Designing a minibinder against a putative transcriptional regulator

The target is a putative transcriptional regulator from Rhodobacterales.

Target sequence: MSTNAKIDLVFSALADATRRDILMMLLEDDMAVTDVADPFDMSLAAISKHLMILTKAGLISQEKRGRVKWCKLEPDAMRDAAIWMQSFGQYDALNIDALEAYLETQDLSIDKPS

Starting binder sequence: SEAARKERDMRVAGNRKRLYLSELRFLLDRVGDEPPGRLERLYNRVEEILSAYYEAAANAPTAEERHAYIEGFDAFYAGVMEALHS

Structure prediction before any mutation:
Amino acid sequence: MSTNAKIDLVFSALADATRRDILMMLLEDDMAVTDVADPFDMSLAAISKHLMILTKAGLISQEKRGRVKWCKLEPDAMRDAAIWMQSFGQYDALNIDALEAYLETQDLSIDKPS
Amino acid sequence: SEAARKERDMRVAGNRKRLYLSELRFLLDRVGDEPPGRLERLYNRVEEILSAYYEAAANAPTAEERHAYIEGFDAFYAGVMEALHS
């Protein structure tokens, strides 16, 4: 599938308020399909259609765990669309030297936060 | 149960690690004119430290220690973002 065709699927999937709400819910944790449906005044069949559209766009994955189908966010799927949107705007320059300096102060010995 | 709480904590942390690395990759992909391999080395270093926090949380003997490692995980990445946007 070409990059343009993948981007079309992502933008088409995002052009719906219900699907955007579903993605926001999945930011916190994976969810059973029935739990995804609970906050919406819609049939399970209607919610399942939204989940199919999100799955085809690659924005979520669905997996059966026992008798229950679970949804999981796939954050990498938006990358090409986000890069394309960036083509039209100016964003603050990123400070790579500061990142490198920060990482040099870190060691592999993991400290608890205080 | 404690086992159920740990399972959820580690699932949420794992998802957050994926989200953080996805965000970092997105940001670094927009950076131009760096020496070859510099950005990949920095990405790999962030991934290495996030993974070390994740494994420390997974191996923590108590829930208190697990939560402290997860907090350190989040604080470290916040520092990455603060540095990038400084």
């Amino acid at each position: 599938m070409s990059t343009n065709a993948k981007i079309d699927l992502v933008f088409s999937a995002l052009a719906d308020a219900t699907r955007r709400d579903i993605l926001m819910m999945l930011l916190e944790d994976d969810m059973a399909v029935t739990d995804v449906a609970d906050p919406f005044d819609m049939s399970l069949a209607a919610i399942s259609k939204h989940l199919m559209i999100l799955t085809k766009a690659g924005l979520i994955s669905q997996e059966k765990r026992g008798r229950v189908k679970w949804c999981k966010l796939e954050p990498d799927a938006m990358r090409d669309a986000a890069i394309w949107m960036q083509s039209f705007g100016q964003y603050d320059a990123l400070n790579i030297d500061a990142l490198e300096a920060y990482l040099e102060t870190q060691d592999l010995s993991i400290d608890k936060p205080s | 149960s404690e086992a159920a709480r740990k399972e959820r904590d580690m699932r949420v942390a794992g998802n957050r690690k994926r989200l953080y690395l996805s965000e970092l990759r997105f940001l670094l992909d927009r950076v131009g004119d760096e020496p070859p391999g510099r950005l990949e080395r920095l990405y790999n270093r962030v991934e290495e430290i996030l993974s070390a926090y994740y494994e420390a949380a997974a191996n923590a003997p108590t829930a208190e220690e697990r939560h402290a490692y997860i907090e350190g995980f989040d604080a470290f990445y916040a520092g990455v973002m603060e540095a990038l946007h400084s």

Nothing here is measured; every structure and every outcome is a computed prediction.

1. Binder Ala83, in helix 3, rests against target Ala98 and Tyr102. True or false: the Ala83Phe variant would outperform the starting design. False, the two are predicted to tie. The ring meets the same two residues as the methyl group, so the extra bulk seems to add little. The starting design remains the parent sequence, on which the next swap is made.

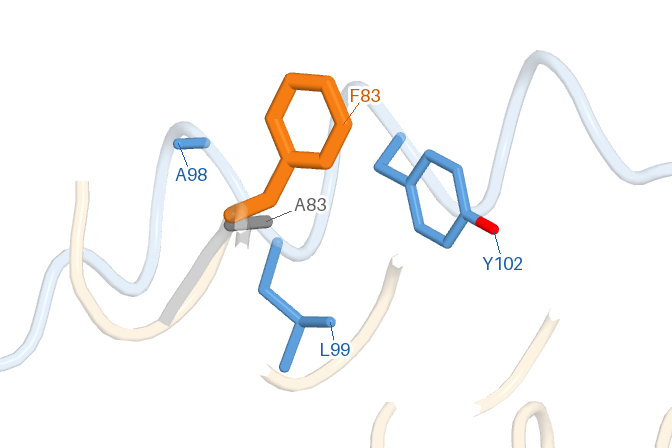
Ala83Phe, with the old side chain in gray, the new one in orange, and target Ala98, Leu99 and Tyr102 in blue. Each close-up shows one of several predicted models, with close polar atoms joined by dashes; the discussion ignores those that don't recur across predictions.

2. Binder Arg30 in helix 1 touches target Gln86, Val46 in helix 2 touches target Leu103, and the loop residue Pro61 has no lasting partner. Would ordering Arg30Leu, Val46Thr and Pro61Lys together give me a better binder? Yes, a better one is predicted, and it becomes the parent sequence. Leu30 and Lys61 make no consistent contact, and Thr46 only grazes target Leu103. The contacts do not explain the gain, and no single swap can take the credit.

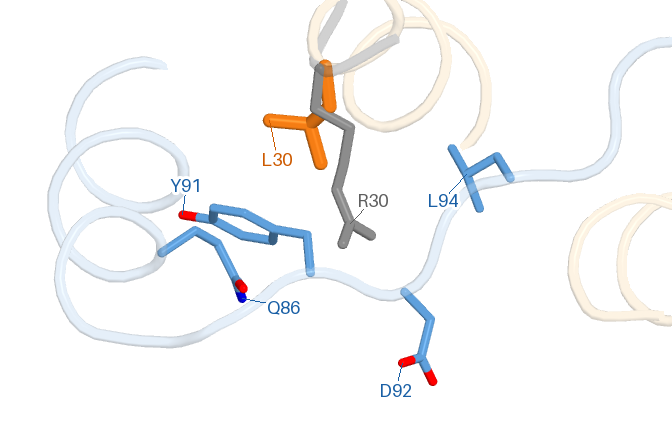
Arg30Leu with target Gln86, Tyr91, Asp92 and Leu94.

3. Binder Arg11 in helix 1 forms a salt bridge with target Asp29, touches Asp30 and lies near the like-charged Arg65. Binder Glu34, in a loop, meets target Ile96, and Glu48 in helix 2 meets target Leu108. Would Arg11Met, Glu34Gln and Glu48Val together count as affinity-maturing? No, they erode predicted affinity and are dropped. Gln34 keeps its partner, Val48 loses contact, and Met11 only brushes target Asp29, which also loses its salt bridge to binder Arg8. Lost charge pairing is a plausible cause, though no swap is tested alone.

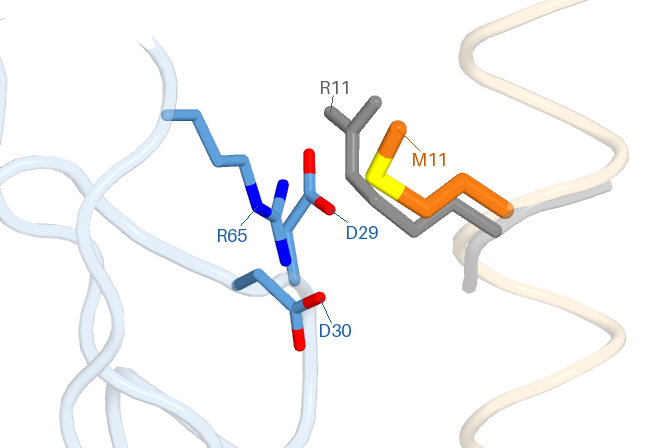
Arg11Met with target Asp29, Asp30 and Arg65.

4. This round repeats Ala83Phe on the current parent sequence, where the alanine still touches target Ala98 and Tyr102. Does the variant bind less well? No, it is predicted to bind about as well. Phenylalanine again finds no additional partner, and alanine stays.

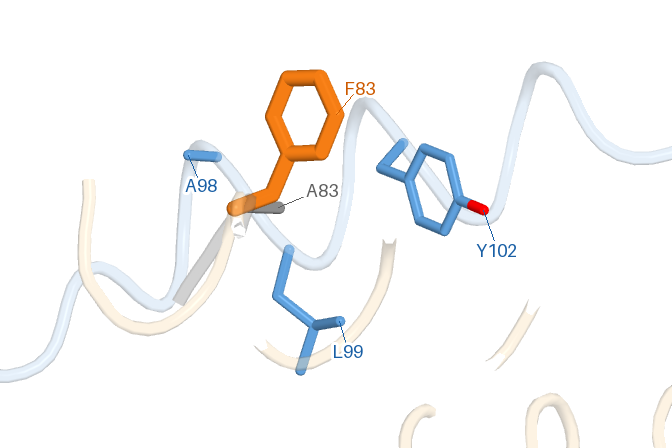
Ala83Phe with target Ala98, Leu99 and Tyr102.

5. Binder Asn15, in helix 1, hydrogen-bonds to target Asp30. Can I order Asn15Met without worrying about losing binding? No, binding is expected to drop, so asparagine stays. Methionine only skims target Met24 and Leu27, while binder Arg8 loses its salt bridge to target Asp29 and binder Arg11 leaves target Asp30. The short polar amide probably helps seat this end of the helix against the target's acidic loop.

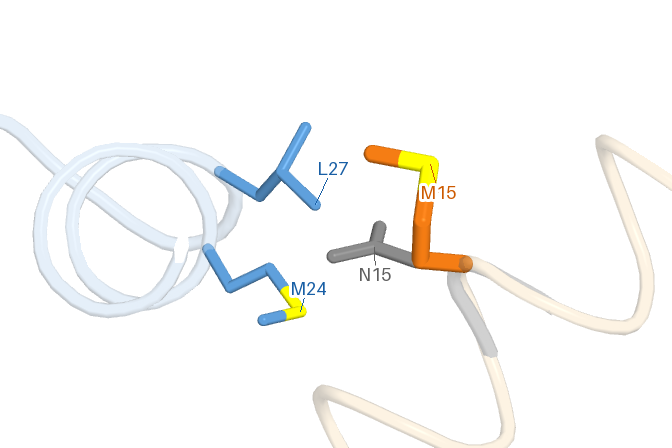
Asn15Met with target Met24 and Leu27, the old binder laid onto the new pose.

6. Binder Phe26, in helix 1, lies against target Ala82, Ile83 and Gln86. True or false: Phe26Thr would outperform the parent sequence. True, it is predicted to bind better, and it is carried forward. Thr26 contacts target Arg79, and binder Leu30 now reaches target Ile83. Removing the ring may let the helix settle more comfortably, with the nearby leucine taking over some of the hydrophobic contact.

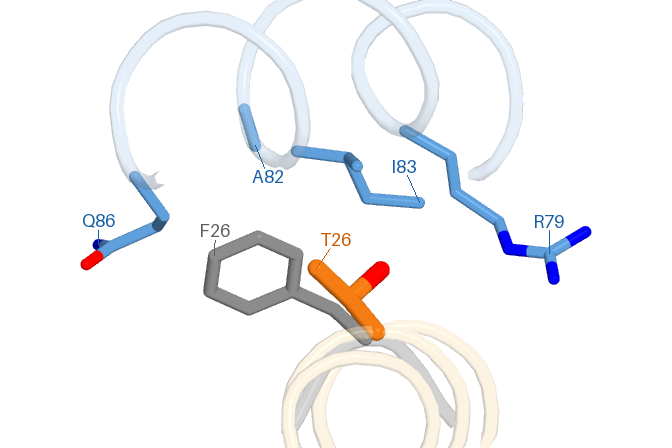
Phe26Thr with target Arg79, Ala82, Ile83 and Gln86.

7. Binder Leu27 in helix 1 touches target Leu94. In helix 3, Glu65 has no stable partner and Val80 meets target Leu99 and Tyr102. Would ordering Leu27Ile, Glu65Asp and Val80Phe give me a better binder? No, the prediction is an equivalent one, and the parent sequence stands. Asp65 pairs with target Lys112 and Phe80 adds target Leu103, but Ile27 only grazes target Tyr91 and Leu94. Binder Val31 also loses target Leu94, and binder Leu42 and Leu84 lose target Leu99, so gains and losses may cancel.

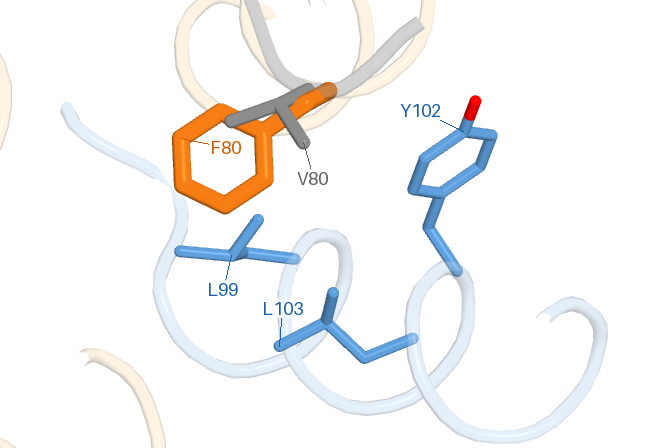
Val80Phe with target Leu99, Tyr102 and Leu103.

8. Binder Glu65 still has no regular contact with the target. Would Glu65Asp alone be an affinity-maturing swap? No, computed affinity stays about flat, and the swap is not kept. The salt bridge to target Lys112 appears again. An ion pair so near the end of the target chain may be too mobile or exposed to be worth much.

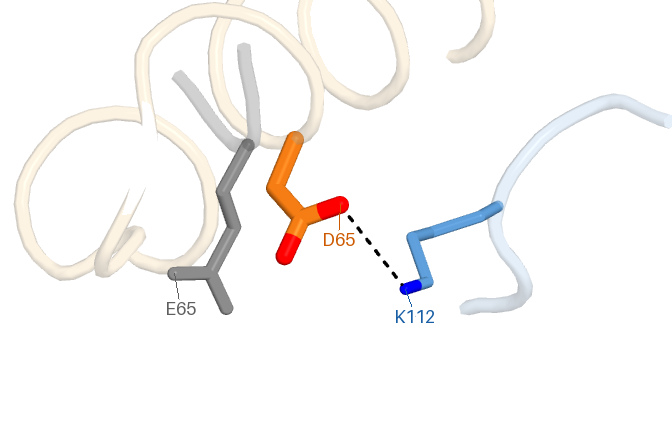
Glu65Asp with target Lys112.

9. Binder Ser22 in helix 1 touches target Pro75 and hydrogen-bonds to Asp76. In helix 2, binder Arg38 lies on target Ile96 and pairs with Asp97 and Glu100, while binder Leu42 sits against target Leu99, Glu100 and Leu103. Does a variant with Ser22Arg, Arg38Asn and Leu42Trp bind less well? Yes, far less well by prediction, and it is discarded. The binder cannot be placed reliably, so there are no new contacts to interpret. Crowding by two much larger side chains is one possible cause, and the loss of salt bridges is another.

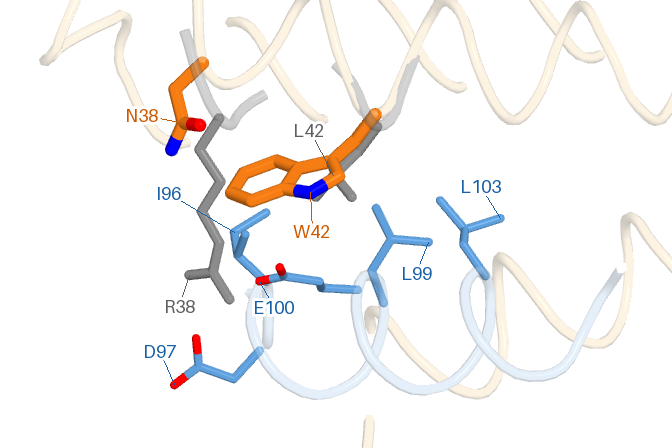
Leu42Trp and Arg38Asn with target Ile96, Asp97, Leu99, Glu100 and Leu103.

10. Binder Ala68, in helix 3, touches target Pro113. Can I order Ala68Ser without worrying about losing binding? Yes, predicted binding holds steady, though the parent sequence is retained. Serine makes no lasting contact, which suggests that this small contact with the target's tail contributes little.

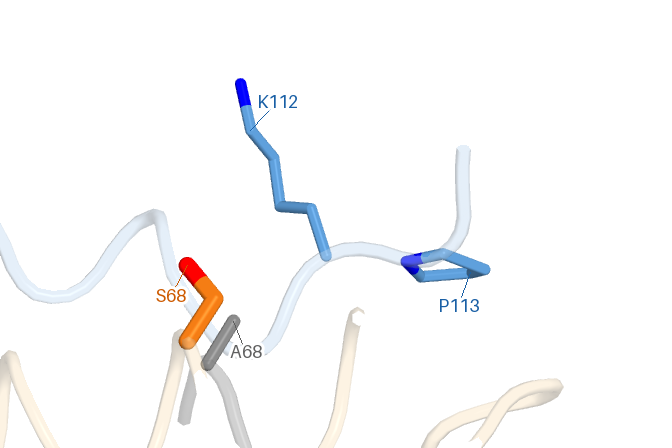
Ala68Ser with target Lys112 and Pro113.

11. Binder Arg18, in helix 1, forms a salt bridge with target Glu74, hydrogen-bonds to the Leu73 backbone and lies against Lys72 despite their like charges. True or false: Arg18Tyr would outperform the parent sequence. False, it is predicted to underperform, so arginine stays. Tyrosine hydrogen-bonds to target Glu74 and Asp76 and rests on Pro75 and Asp76. These contacts apparently cannot replace the charge pair and the backbone bond.

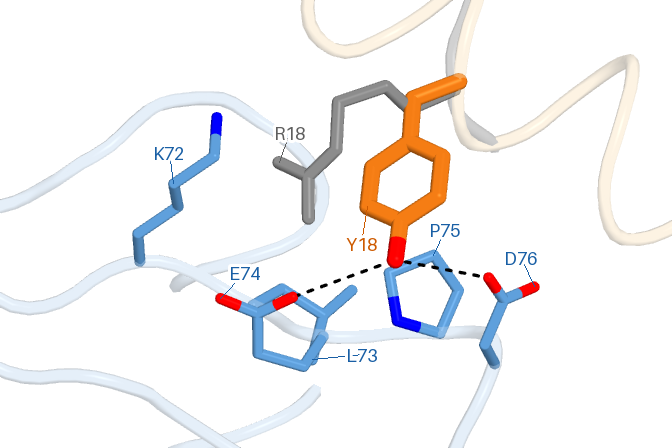
Arg18Tyr with target Lys72, Leu73, Glu74, Pro75 and Asp76.

12. Binder Asn15 now hydrogen-bonds to both Asp30 and Lys72 of the target. Would ordering Asn15Tyr give me a better binder? No, a far worse one is predicted, and it is set aside. The ring lies against target Glu28 and makes neither bond. As with methionine, binder Arg8 and Arg11 lose contacts with the acidic loop, strengthening the inference that this site needs a compact polar residue.

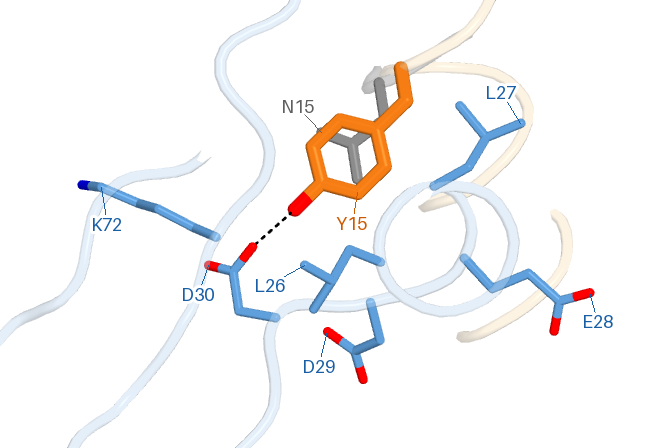
Asn15Tyr with target Glu28, Asp29, Asp30, Lys72 and their neighbours.

13. Binder Glu48, in helix 2, leans on target Leu108. Would Glu48Phe count as affinity-maturing? No, modelled affinity is essentially unchanged, and glutamate stays. Phenylalanine touches the same leucine and nothing more, so a more hydrophobic side chain seems to have little extra surface to bury here.

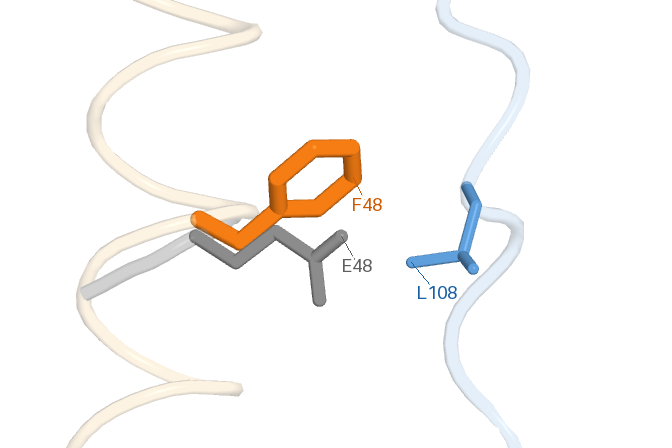
Glu48Phe with target Leu108.

14. Binder Arg38 touches target Ile96 and pairs with Asp97 and Glu100. In helix 3, binder Phe76 contacts target Tyr102, Leu103 and Gln106, with a backbone hydrogen bond to that tyrosine, and binder Ala83 meets target Ala98 and Tyr102. Does a variant with Arg38Asn, Phe76Leu and Ala83Arg bind less well? No, it is expected to bind about as well, and the parent sequence stands. Asn38 loses both salt bridges, though binder Arg41 picks up target Glu100, perhaps compensating. Leu76 gives up only target Leu103, and Arg83 keeps alanine's partners. Tolerance of Arg38Asn here points toward Ser22Arg or Leu42Trp as the trouble in round 9.

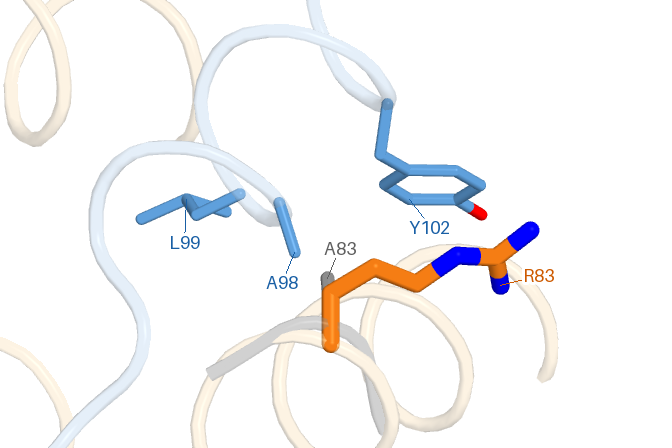
Ala83Arg with target Ala98, Leu99 and Tyr102.

15. Binder Arg38 and Phe76 start with the same contacts as in the previous round, and Gly79 in helix 3 scarcely reaches target Tyr102. Can I order Arg38Leu, Phe76Ile and Gly79Trp without worrying about losing binding? Yes, binding is predicted to hold, though none of the swaps is adopted. Trp79 lies against target Tyr102, which binder Ala83 no longer does. Leu38 only brushes target Ile96 and Glu100, and Ile76 is similarly loose on target Tyr102 and Gln106. The new aromatic contact may offset these losses.

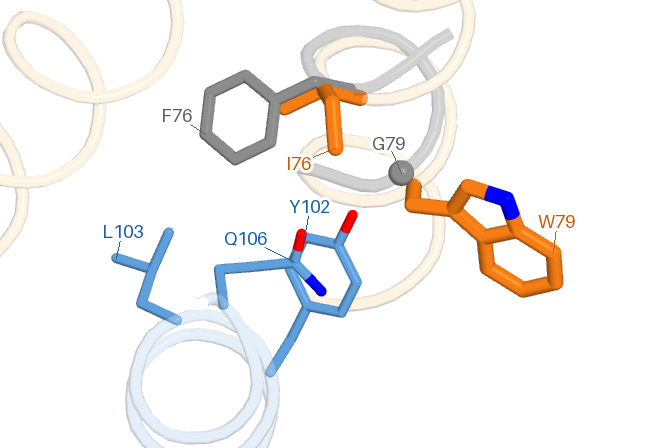
Phe76Ile and Gly79Trp with target Tyr102, Leu103 and Gln106.

16. Binder Asn15 bonds to target Asp30 and Lys72, Ile49 in binder helix 2 touches target Gln106, and Tyr69 in helix 3 touches target Ile110. True or false: Asn15Lys, Ile49Ser and Tyr69Ala together would outperform the parent sequence. False, they are predicted to fall far short and are dropped. Lys15 pairs with target Asp30, bonds to the Leu26 backbone and touches Leu27 and Asp29, while binder Arg16 gains a salt bridge to target Glu28. However, binder Arg18 loses its bonds to target Leu73 and Glu74, and binder Arg11 leaves target Asp30. Ser49 just grazes target Ile110, and Ala69 has no partner. Disruption around position 15 fits earlier rounds, but the two shortened side chains may share the blame.

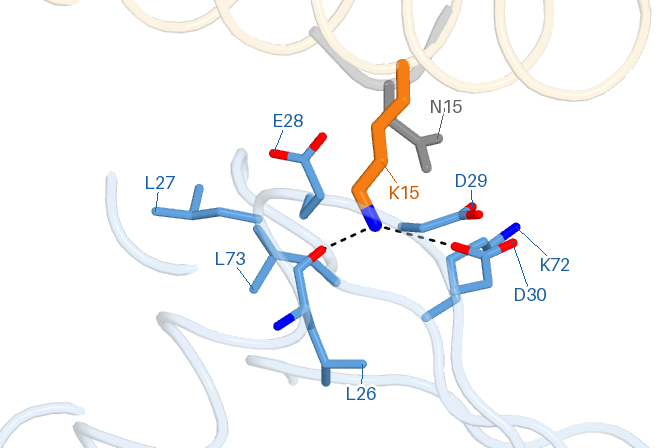
Asn15Lys with target Leu26 through Asp30, Lys72 and Leu73.

17. The binder's own Asp29, in helix 1, forms a salt bridge with target Arg79 and touches target Ile83. Would ordering Asp29Glu give me a better binder? Yes, a better binder is predicted, and it becomes the parent sequence. Glu29 keeps the contact with target Ile83 but not the salt bridge, and target Arg79 now hydrogen-bonds to binder Thr26. The longer side chain may free the arginine for this arrangement, and glutamate's greater preference for helices could also help.

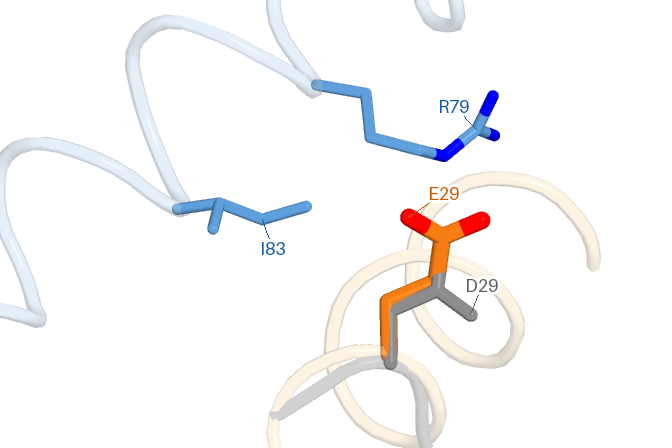
Binder Asp29Glu with target Arg79 and Ile83.

18. Binder Arg11 engages target Asp29 and Asp30, binder Leu27 touches target Leu94, and binder Ala83 meets target Ala98 and Tyr102. Would Arg11Leu, Leu27Phe and Ala83Leu together mature affinity? No, predicted affinity erodes sharply, and the parent sequence stands. Phe27 and Leu83 keep the old partners, but Leu11 has none. Binder Asn15 loses both hydrogen bonds, and binder Ser22 loses its bond to the backbone of target Pro75. As in round 3, removing Arg11 is a likely cause, though it is not isolated.

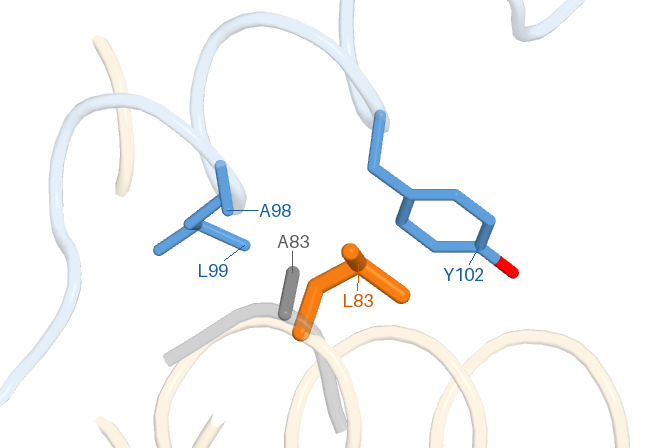
Ala83Leu with target Ala98, Leu99 and Tyr102.

The best design comes from round 17. It carries Phe26Thr, Asp29Glu, Arg30Leu, Val46Thr and Pro61Lys, and is predicted to bind far better than the start.

Final binder sequence: SEAARKERDMRVAGNRKRLYLSELRTLLELVGDEPPGRLERLYNRTEEILSAYYEAAANAKTAEERHAYIEGFDAFYAGVMEALHS

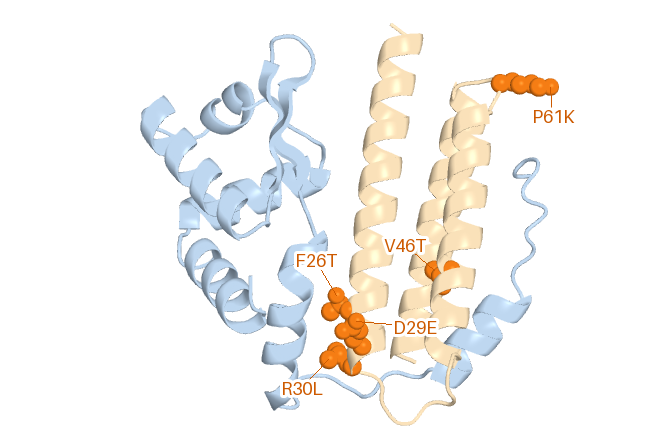
The final complex, with the target in pale blue, the binder in pale orange and the side chains that differ from the start as orange spheres.

The predictions favor keeping the polar network on binder helix 1: Arg8 and Arg11 facing target Asp29, a compact Asn15 bonding to target Asp30 and Lys72, and Arg18 reaching target Leu73 and Glu74. A small hydrogen-bonding residue probably suits position 22. Farther along, they prefer threonine over phenylalanine at 26, beside target Arg79, and glutamate over aspartate at 29, which shares target Ile83 with binder Leu30.

The other side of the modelled interface is largely hydrophobic. Binder Leu27, Val31, Leu39, Leu42, Phe76, Val80 and Leu84 cover target Leu94, Ile96, Leu99, Tyr102 and Leu103, so nonpolar side chains appear to suit these positions, although none is tested alone. Binder positions 48, 65, 68 and 83 accept single swaps without predicted gain, and 38 and 76 tolerate change in some combinations.

The predictions argue against larger residues at binder position 15 and tyrosine at 18. Less certainly, they argue against removing Arg11 or enlarging Ser22 and Leu42 together. They favor a binder that preserves the helix 1 hydrogen bonds and salt bridges at the target's acidic loops over one that trades them for new contacts.